The target was a DUF2267 domain-containing protein: MGVDPSVNTRLYPYLTSLGDKVVAACPGRTADVIAHAIRGALGLPSPDIADLSAAESIVHMIAEQFVIDVHGVTEEQFASLKNHFDEPQIVAMLFRMALTDGLGKLEKVA

The starting binder was a nanobody, numbered sequentially along its chain: QVQLQESGGGLVQAGGSLRLSCAASGSIDRIIIMGWYRQAPGKLRELVAAIRSDGSALYADSVKGRFTISRDNAKNTVYLQMNSLKAEDTAVYYCNAILFAGGRLGNYWGQGTQVTVSS

Predicted structure:
């Protein structure tokens, strides 16, 4: 088991329902790419992701920067997402990053 | 730097209405998305409504038809009109903004405003 049962009692059902509350779903497997980057950086159990596409690699890089220091995400990095995703998709991924970051930090202190 | 200030919370009877405001202040280059989250006692923070830079909105299923999010771009302000309020809407409501300031992305949260719906 990669997840602490006591944390799972309060957080896991809420985490699994996050997609139901976002109108524009994260494209492809980018929600898992985001979790891999952000939860991995926090030292938490995270999805195992291999063979990242170019688009997924950009998402992963931005997600890592988001959790480390969101101010390090630049307009140029944001523009690189536009080469692969439309605006609703990018907004969905940024929402996912913010939620994953916030919930992950709560999980660490719980 | 960038700060978010919520206002408009309070005590209201069931079936009543409240209007929340969230003003973003500071040197803002571009707002990507602003929205409202809420957190009831003993629960995790959940998305209520968000409005994208193009003015399109999204809502949690539990508030569709009752809540309306809108924005005033000139004031960098987002509003949440809450109608037909129910006891289950009782929570602290937080404004969130994802935006660029000084050429860099930021993820900002307000301090929250209490909404209490009495029956």
């Amino acid at each position: 088991m990669g997840v602490d049962p006591s944390v799972n009692t309060r957080l896991y059902p809420y985490l699994t329902s996050l997609g139901d509350k976002v109108v524009a779903a994260c494209p492809g497997r980018t929600a898992d790419v985001i979790a891999h980057a952000i939860r991995g950086a926090l030292g938490l159990p995270s999805p195992d992701i291999a063979d990242l596409s170019a688009a997924e690699s950009i998402v992963h890089m931005i997600a890592e920067q988001f959790v480390i220091d969101v101010h390090g995400v630049t307009e140029e990095q944001f523009a690189s997402l536009k080469n692969h995703f439309d605006e609703p998709q990018i907004v969905a991924m940024l929402f996912r990053m913010a939620l994953t970051d916030g919930l992950g930090k709560l999980e660490k202190v719980a | 730097q960038v700060q978010l200030q919520e206002s408009g919370g309070g005590l209201v009877q069931a079936g009543g209405s409240l209007r929340l405001s969230c003003a973003a202040s500071g040197s803002i280059d571009r707002i990507i998305i602003m929205g409202w989250y809420r957190q009831a006692p003993g629960k995790l923070r959940e998305l209520v409504a968000a409005i994208r830079s193009d003015g399109s909105a999204l809502y949690a299923d539990s508030v569709k038809g009752r809540f309306t999010i809108s924005r005033d771009n000139a004031k960098n302000t987002v509003y949440l009109q809450m109608n037909s309020l129910k006891a289950e809407d009782t929570a602290v409501y937080y404004c969130n903004a994802i935006l660029f300031a000084g050429g860099r992305l930021g993820n900002y949260w307000g301090q929250g405003t209490q909404v209490t719906v009495s029956s």

All structures and outcomes described here were computed, and none was measured in an experiment.

## Variant 1: R30Y

According to the prediction, the R30Y variant bound the target worse than the starting design, which remained the reference, meaning the best design so far. Arg30, in the binder's CDR1 loop, had formed a salt bridge with target Glu75 while lying near the like-charged target Lys82. Tyrosine could not be placed reliably. Removing the positive charge probably cost more in attraction than it saved in repulsion.

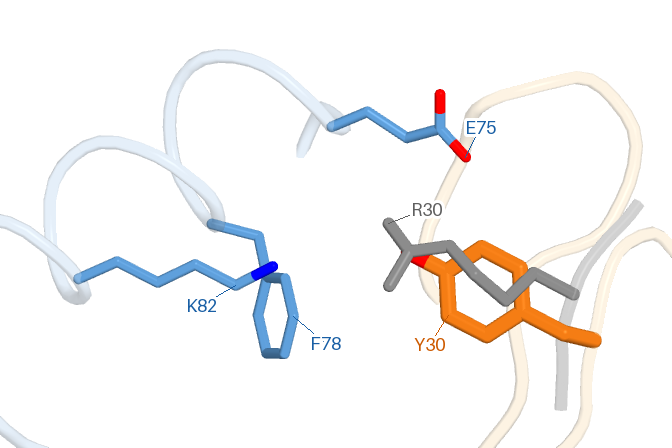
R30Y beside target Glu75, Phe78 and Lys82, with the old side chain in gray, the new one in orange and target residues in blue. In every panel, a dashed line is a polar contact in that particular model; some don't hold up in repeat predictions, and the text doesn't count them.

## Variant 2: F100Y

With F100Y in place, the binder was predicted to underperform the reference. Phe100, in the binder's CDR3, had rested against target Thr74, Glu75 and Phe78, whereas the tyrosine's position was uncertain. Tyrosine adds only a hydroxyl, but that group needs room and a hydrogen-bond partner, which this patch may not have offered.

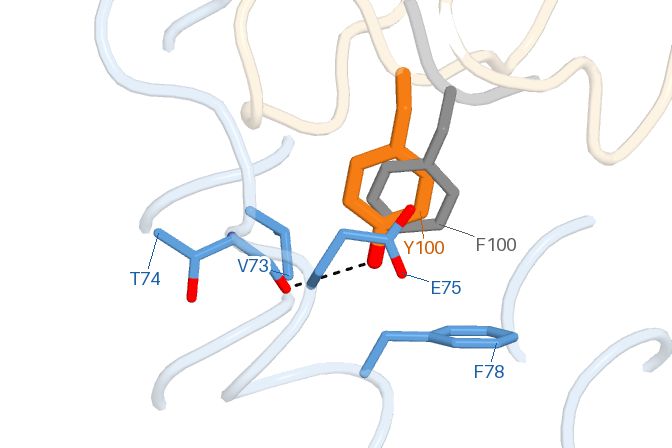
F100Y with target Val73, Thr74, Glu75 and Phe78.

## Variant 3: L58K

The computed verdict on L58K was that it was detrimental. Leu58, in the binder's CDR2, had only grazed target Phe95, and no dependable arrangement emerged for lysine. Even a lightly engaged position can have greasy surroundings, where a charged group may lose water without gaining a partner.

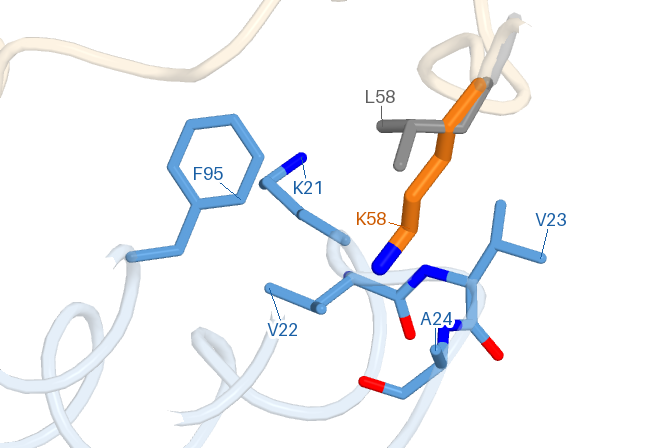
L58K laid onto the earlier design's pose, near target Lys21, Val22 and Phe95.

## Variant 4: R52A/S56R/L58I

With R52A/S56R/L58I present, the binder's hold on the target was predicted to tighten, and this variant became the reference. All three changes lay in the binder's CDR2. Ala52 kept the contact that arginine had made with target Val91. Arg56 reached target Pro88, where serine had lacked a lasting partner, and Ile58 settled against target Phe95, which leucine had only brushed. Binder Ile33 also gained target Leu94.

Closer nonpolar packing was a plausible explanation, although no single change could be credited because they arrived together.

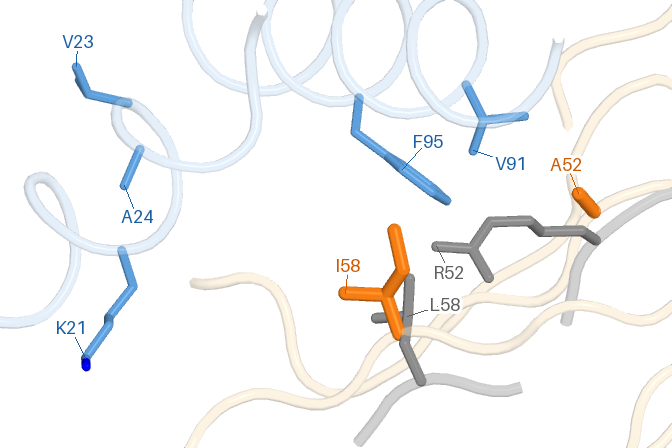
R52A and L58I with nearby target residues, including Val91 and Phe95.

## Variant 5: R30K

With R30K, the modelled binder gripped the target worse than the new reference. Binder Arg30 had still been paired with target Glu75, and lysine could not be positioned with confidence. Since the charge was preserved, the result suggested that arginine's reach or its broad, hydrogen-bonding guanidinium group also mattered.

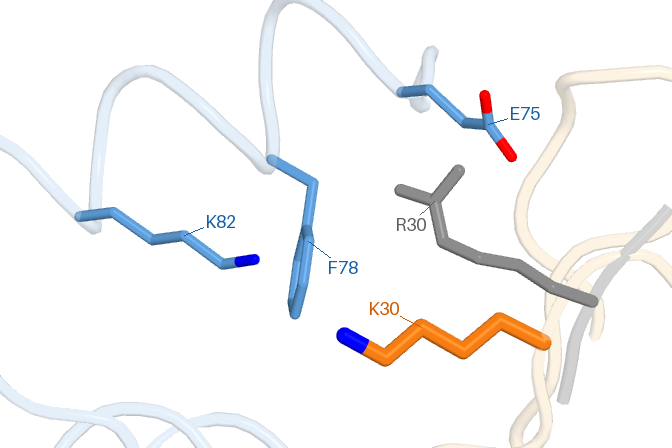
R30K beside target Glu75, Phe78 and Lys82.

## Variant 6: L105Y

With L105Y, the design was expected to rank far below the reference as a binder. Leu105, in the binder's CDR3, had done two jobs: its side chain nestled against target Val70 and Val73, and its backbone hydrogen-bonded to those of target His71 and Val73. The variant gave no trustworthy pose. A bulky ring with a polar tip may have fitted poorly and pushed the backbones apart.

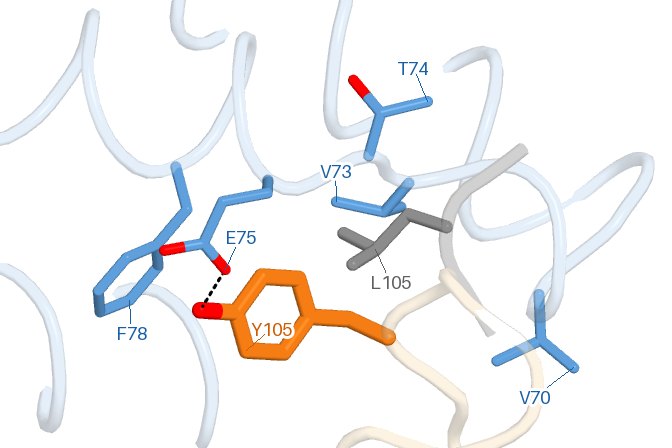
L105Y among target Val70, Val73, Thr74, Glu75 and Phe78.

## Variant 7: R56K

The prediction had the R56K variant binding worse than the reference. Arg56, in the binder's CDR2, had lain against target Pro88, while lysine's placement was unresolved. Proline carries no charge, so arginine's advantage may have been its flat end group, which offers a ring more surface than a lysine amine does.

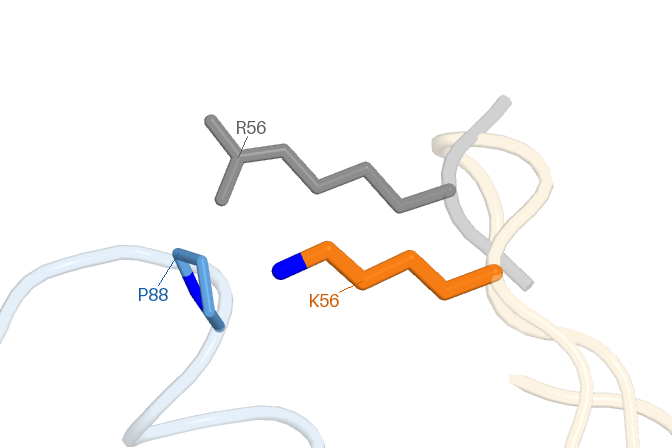
R56K next to target Pro88.

## Variant 8: I51W

With I51W in place, the binder far outperformed the reference in the prediction and replaced it. Neither isoleucine nor tryptophan at this CDR2 position made sustained contact with the target, but the binder shifted. Its Gly103 gained a backbone-to-backbone hydrogen bond with target Glu75, and its Asp54 met target Pro88 while escaping the like charge of target Glu87. In exchange, binder Leu105 lost its backbone pairing with target His71, and binder Asn107 left target Val70.

The effect appeared indirect, and position 51 had no contacts that could explain it.

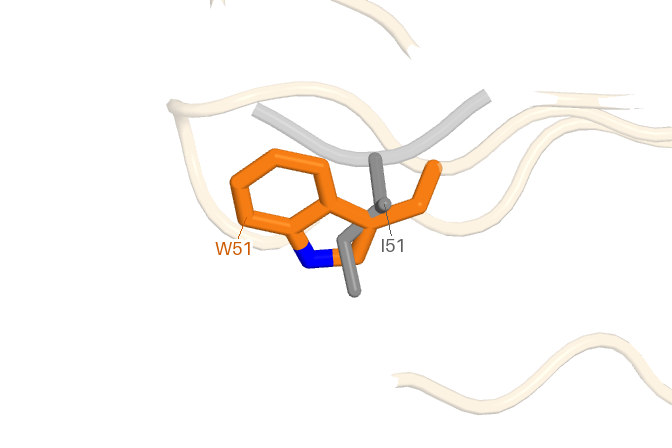
I51W, with no target residue close enough to be drawn.

## Variant 9: L105F

L105F was computed to be strongly detrimental. In the reference, binder Leu105 fitted among target Phe66, Val70 and Val73, with backbone hydrogen bonds to target His71 and Val73. Phenylalanine found no reliable seat. Because it lacks tyrosine's hydroxyl and still fared badly, the size or flat shape of the ring seemed a likelier problem than polarity.

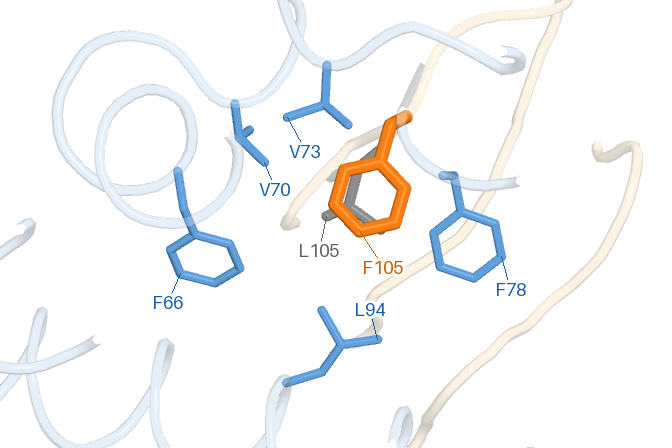
L105F among target Phe66, Val70, Val73, Phe78 and Leu94.

## Variant 10: S53T/G103I/L105G

Once S53T/G103I/L105G was introduced, the binder's hold was expected to loosen greatly. Binder Ser53 had hydrogen-bonded to target Glu87, binder Gly103 had paired with the backbone of target Glu75, and binder Leu105 had filled the patch around target Val70. None of the replacements could be placed with certainty. Glycine at 105 would remove nonpolar packing, and isoleucine at 103 might restrict the loop, but their effects could not be separated from each other or from S53T.

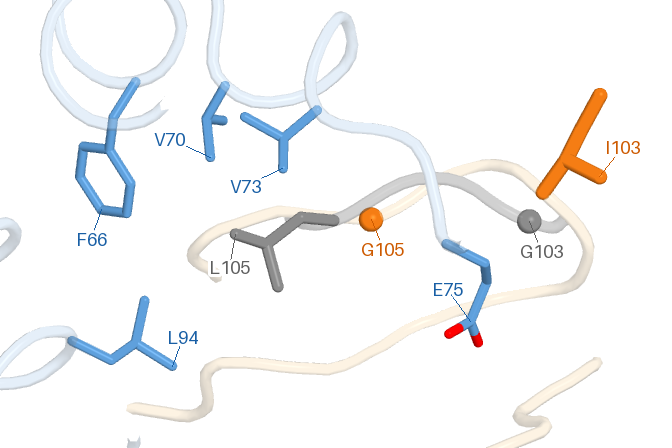
L105G and G103I laid onto the earlier design's pose, near target Phe66, Val70, Val73 and Glu75.

## Variant 11: D54R

With D54R, the binder's predicted grip was far worse than the reference's. Asp54, in the binder's CDR2, had sat against target Glu87 and Pro88. Arginine might seem a natural partner for that glutamate, yet the variant yielded no convincing pose. The contacts did not explain the loss, though the longer side chain may have lacked room.

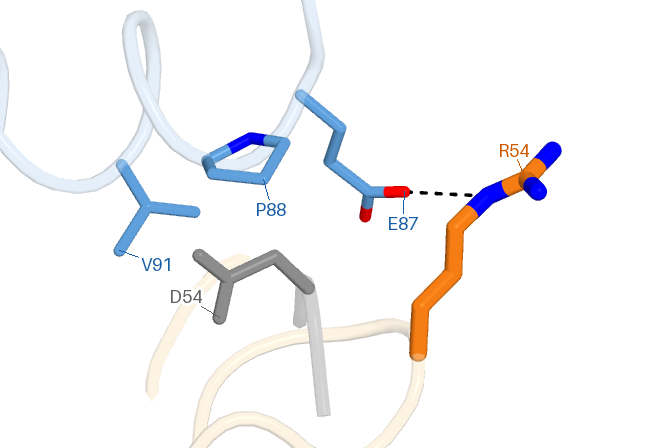
D54R near target Glu87, Pro88 and Val91.

## Variant 12: D29K/I33F/G103N

With D29K/I33F/G103N, the design ranked far below the reference in predicted binding. In the binder's CDR1, Lys29 removed aspartate's repulsion with target Glu75 but scarcely reached that residue. Binder Ile33 had touched target Val91, Leu94 and Phe95, whereas Phe33 kept only Phe95. In CDR3, Asn103 retained glycine's backbone bond to target Glu75, added packing and hydrogen bonding there, and also bonded to target Glu76.

The pose shifted, separating binder Ala52 from target Val91 and binder Ile58 from target Phe95. Lost nonpolar packing probably outweighed the polar gains, although no one change could be blamed.

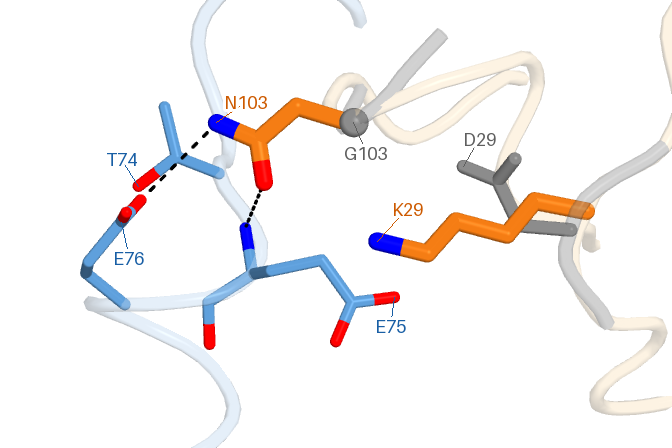
G103N and D29K with target Thr74, Glu75 and Glu76.

## Variant 13: I33L/D54N/L105F

According to the prediction, I33L/D54N/L105F bound far worse than the reference. Binder Ile33 had engaged target Val91, Leu94 and Phe95, binder Asp54 had met target Glu87 and Pro88, and binder Leu105 had occupied the patch around target Val70. The new contacts could not be established. L105F alone had already caused a large loss, so this variant said little about the other two changes.

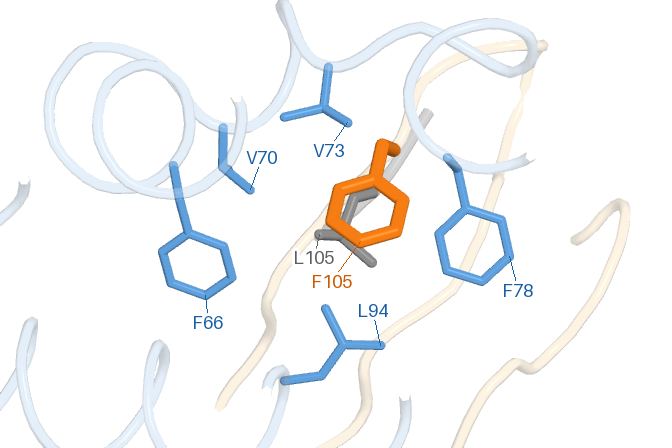
L105F with target Phe66, Val70, Val73, Phe78 and Leu94.

## Variant 14: I32K

Carrying I32K, the modelled binder underperformed the reference. Ile32, in the binder's CDR1, had leaned on target Leu94. Lysine kept that contact, reached target Phe78 and formed a salt bridge with target Glu87, but the pose shifted and binder Phe100 lost target Thr74. The bridge may not have repaid the cost of bringing a charge among nonpolar residues.

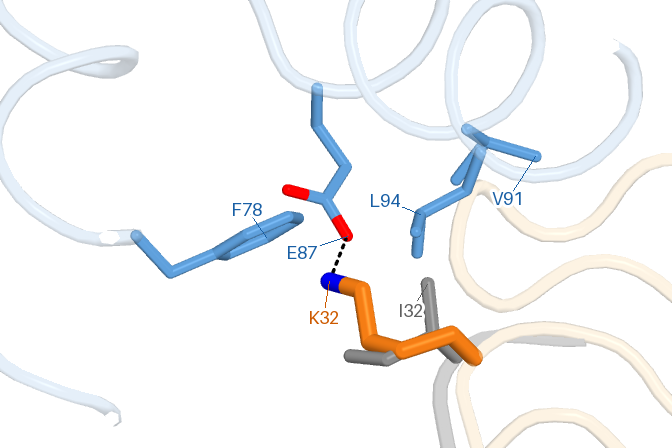
I32K among target Phe78, Glu87, Val91 and Leu94.

## Variant 15: R30N

The computation judged R30N highly detrimental. Binder Arg30's salt bridge with target Glu75 gave way to a glancing touch from the shorter, neutral asparagine. As the pose shifted, binder Asp54 lost target Pro88, and binder Ile58 moved from target Phe95 to Val23. Together with the tyrosine and lysine results, this suggested that arginine helped anchor the binder's orientation.

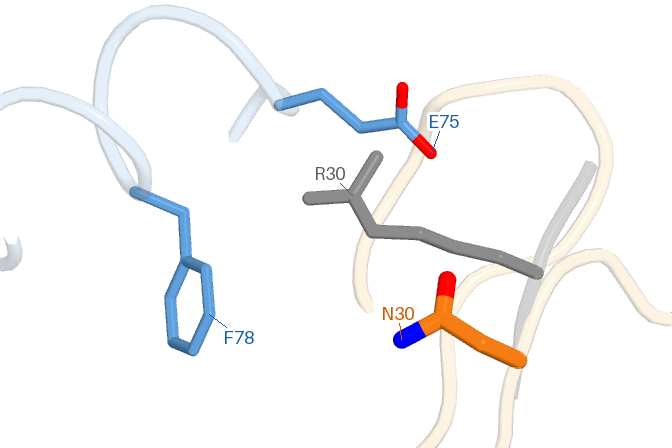
R30N beside target Glu75 and Phe78.

## Variant 16: I98L

With I98L present, the binder's hold was expected to tighten, and this variant became the reference. Ile98, in the binder's CDR3, had only skimmed target Leu94 and Ala98, whereas leucine packed against target Phe66 and Leu94. Leucine has the same size but branches farther from the backbone, which probably suited this hydrophobic surface better.

The pose also shifted. Binder Arg30 and Ile32 gained target Phe78, and Ile32 picked up target Val91 as binder Ile33 and Ala52 released it. Binder Ser53 lost its hydrogen bond to target Glu87.

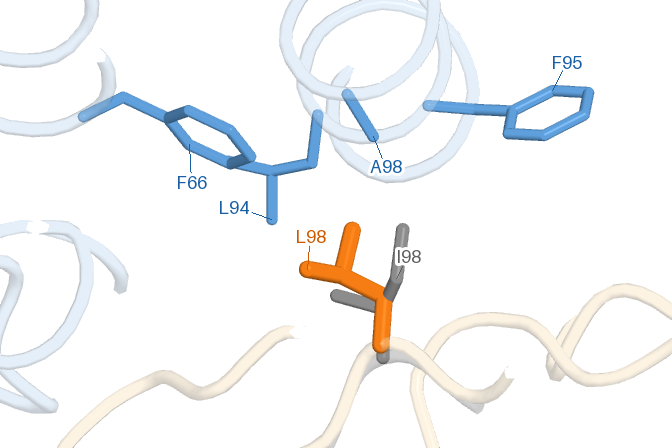
I98L among target Phe66, Leu94, Phe95 and Ala98.

## Variant 17: W51I

With W51I, the binder was predicted to grip the target better, making this the reference. Neither residue at this CDR2 position held a steady contact with the target. Elsewhere, binder Ala50 gained target Phe95, and binder Asp54 lost target Pro88.

This change undid I51W, which had earlier brought a large gain. The intervening I98L may have altered which residue suited position 51, but the contacts did not explain the reversal.

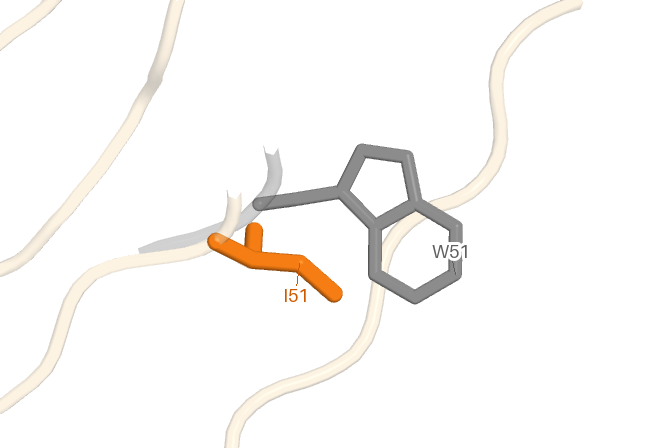
W51I, with no target residue near enough to be shown.

## Variant 18: S53N

With S53N, the design was expected to rank alongside the reference as a binder, and the change was not kept. Ser53, in the binder's CDR2, no longer had a consistent target partner, and asparagine only brushed target Glu87 and Val91. Exchanging small polar residues at such a loosely engaged position apparently mattered little.

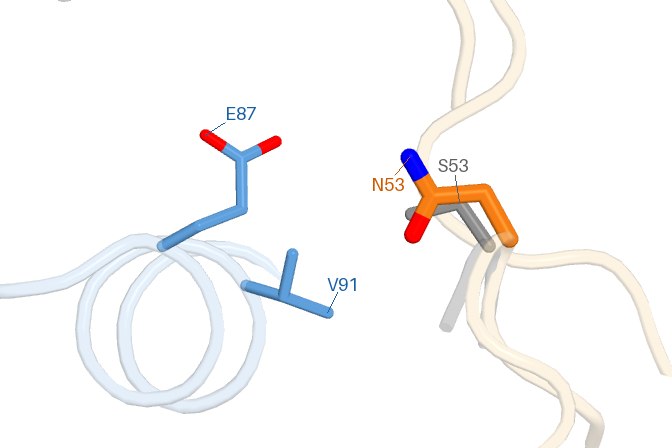
S53N near target Glu87 and Val91.

## The final design and what the target favored

The best design was variant 17, which carried R52A/S56R/L58I/I98L relative to the start. It ranked far above the starting nanobody in predicted binding, and its interface was modelled with confidence.

Its sequence was: QVQLQESGGGLVQAGGSLRLSCAASGSIDRIIIMGWYRQAPGKLRELVAAIASDGRAIYADSVKGRFTISRDNAKNTVYLQMNSLKAEDTAVYYCNALLFAGGRLGNYWGQGTQVTVSS

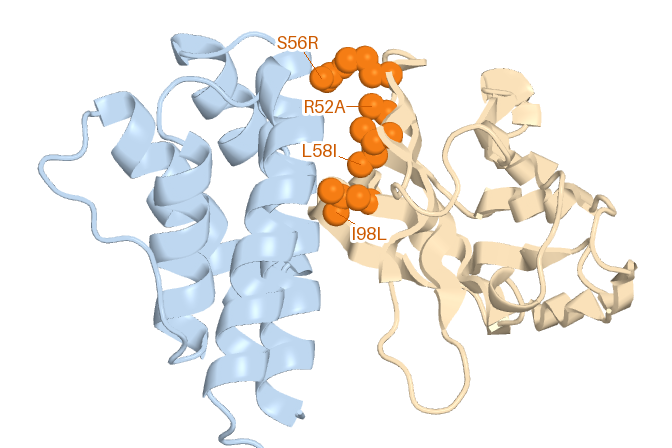
The whole final complex, with the target in pale blue, the binder in pale orange and the side chains that differ from the start as orange spheres.

The predictions favored closely fitting nonpolar side chains against a largely helical target surface. In the binder's CDR3, that meant leucine at 105 against target Phe66, Val70 and Val73, leucine at 98 against target Phe66 and Leu94, and phenylalanine at 100 against target Thr74, Glu75 and Phe78. Hydrogen bonds from binder Gly103, Arg104 and Leu105 tied this loop to target His71, Val73 and Glu75.

Binder Ile32 covered target Phe78, Val91 and Leu94, while binder Ile33, Leu47, Ala50 and Ile58 gathered around target Phe95. Ile58 and Ala52 were supported only as part of a combined change.

Among charged residues, the predictions favored arginine at binder position 30, which finally bridged both target Glu75 and Glu87. Arginine was also preferred to lysine at binder position 56, although its contact with target Pro88 did not persist in the final interface. Binder Asp61 paired with target Lys21 but was never varied.

The predictions argued against aromatic rings at binder position 105, tyrosine at 100, lysine at 32 or 58, arginine at 54, and every replacement tried for Arg30. Overall, they favored keeping that arginine and the CDR3 backbone bonds while refining the shape of the hydrophobic contacts.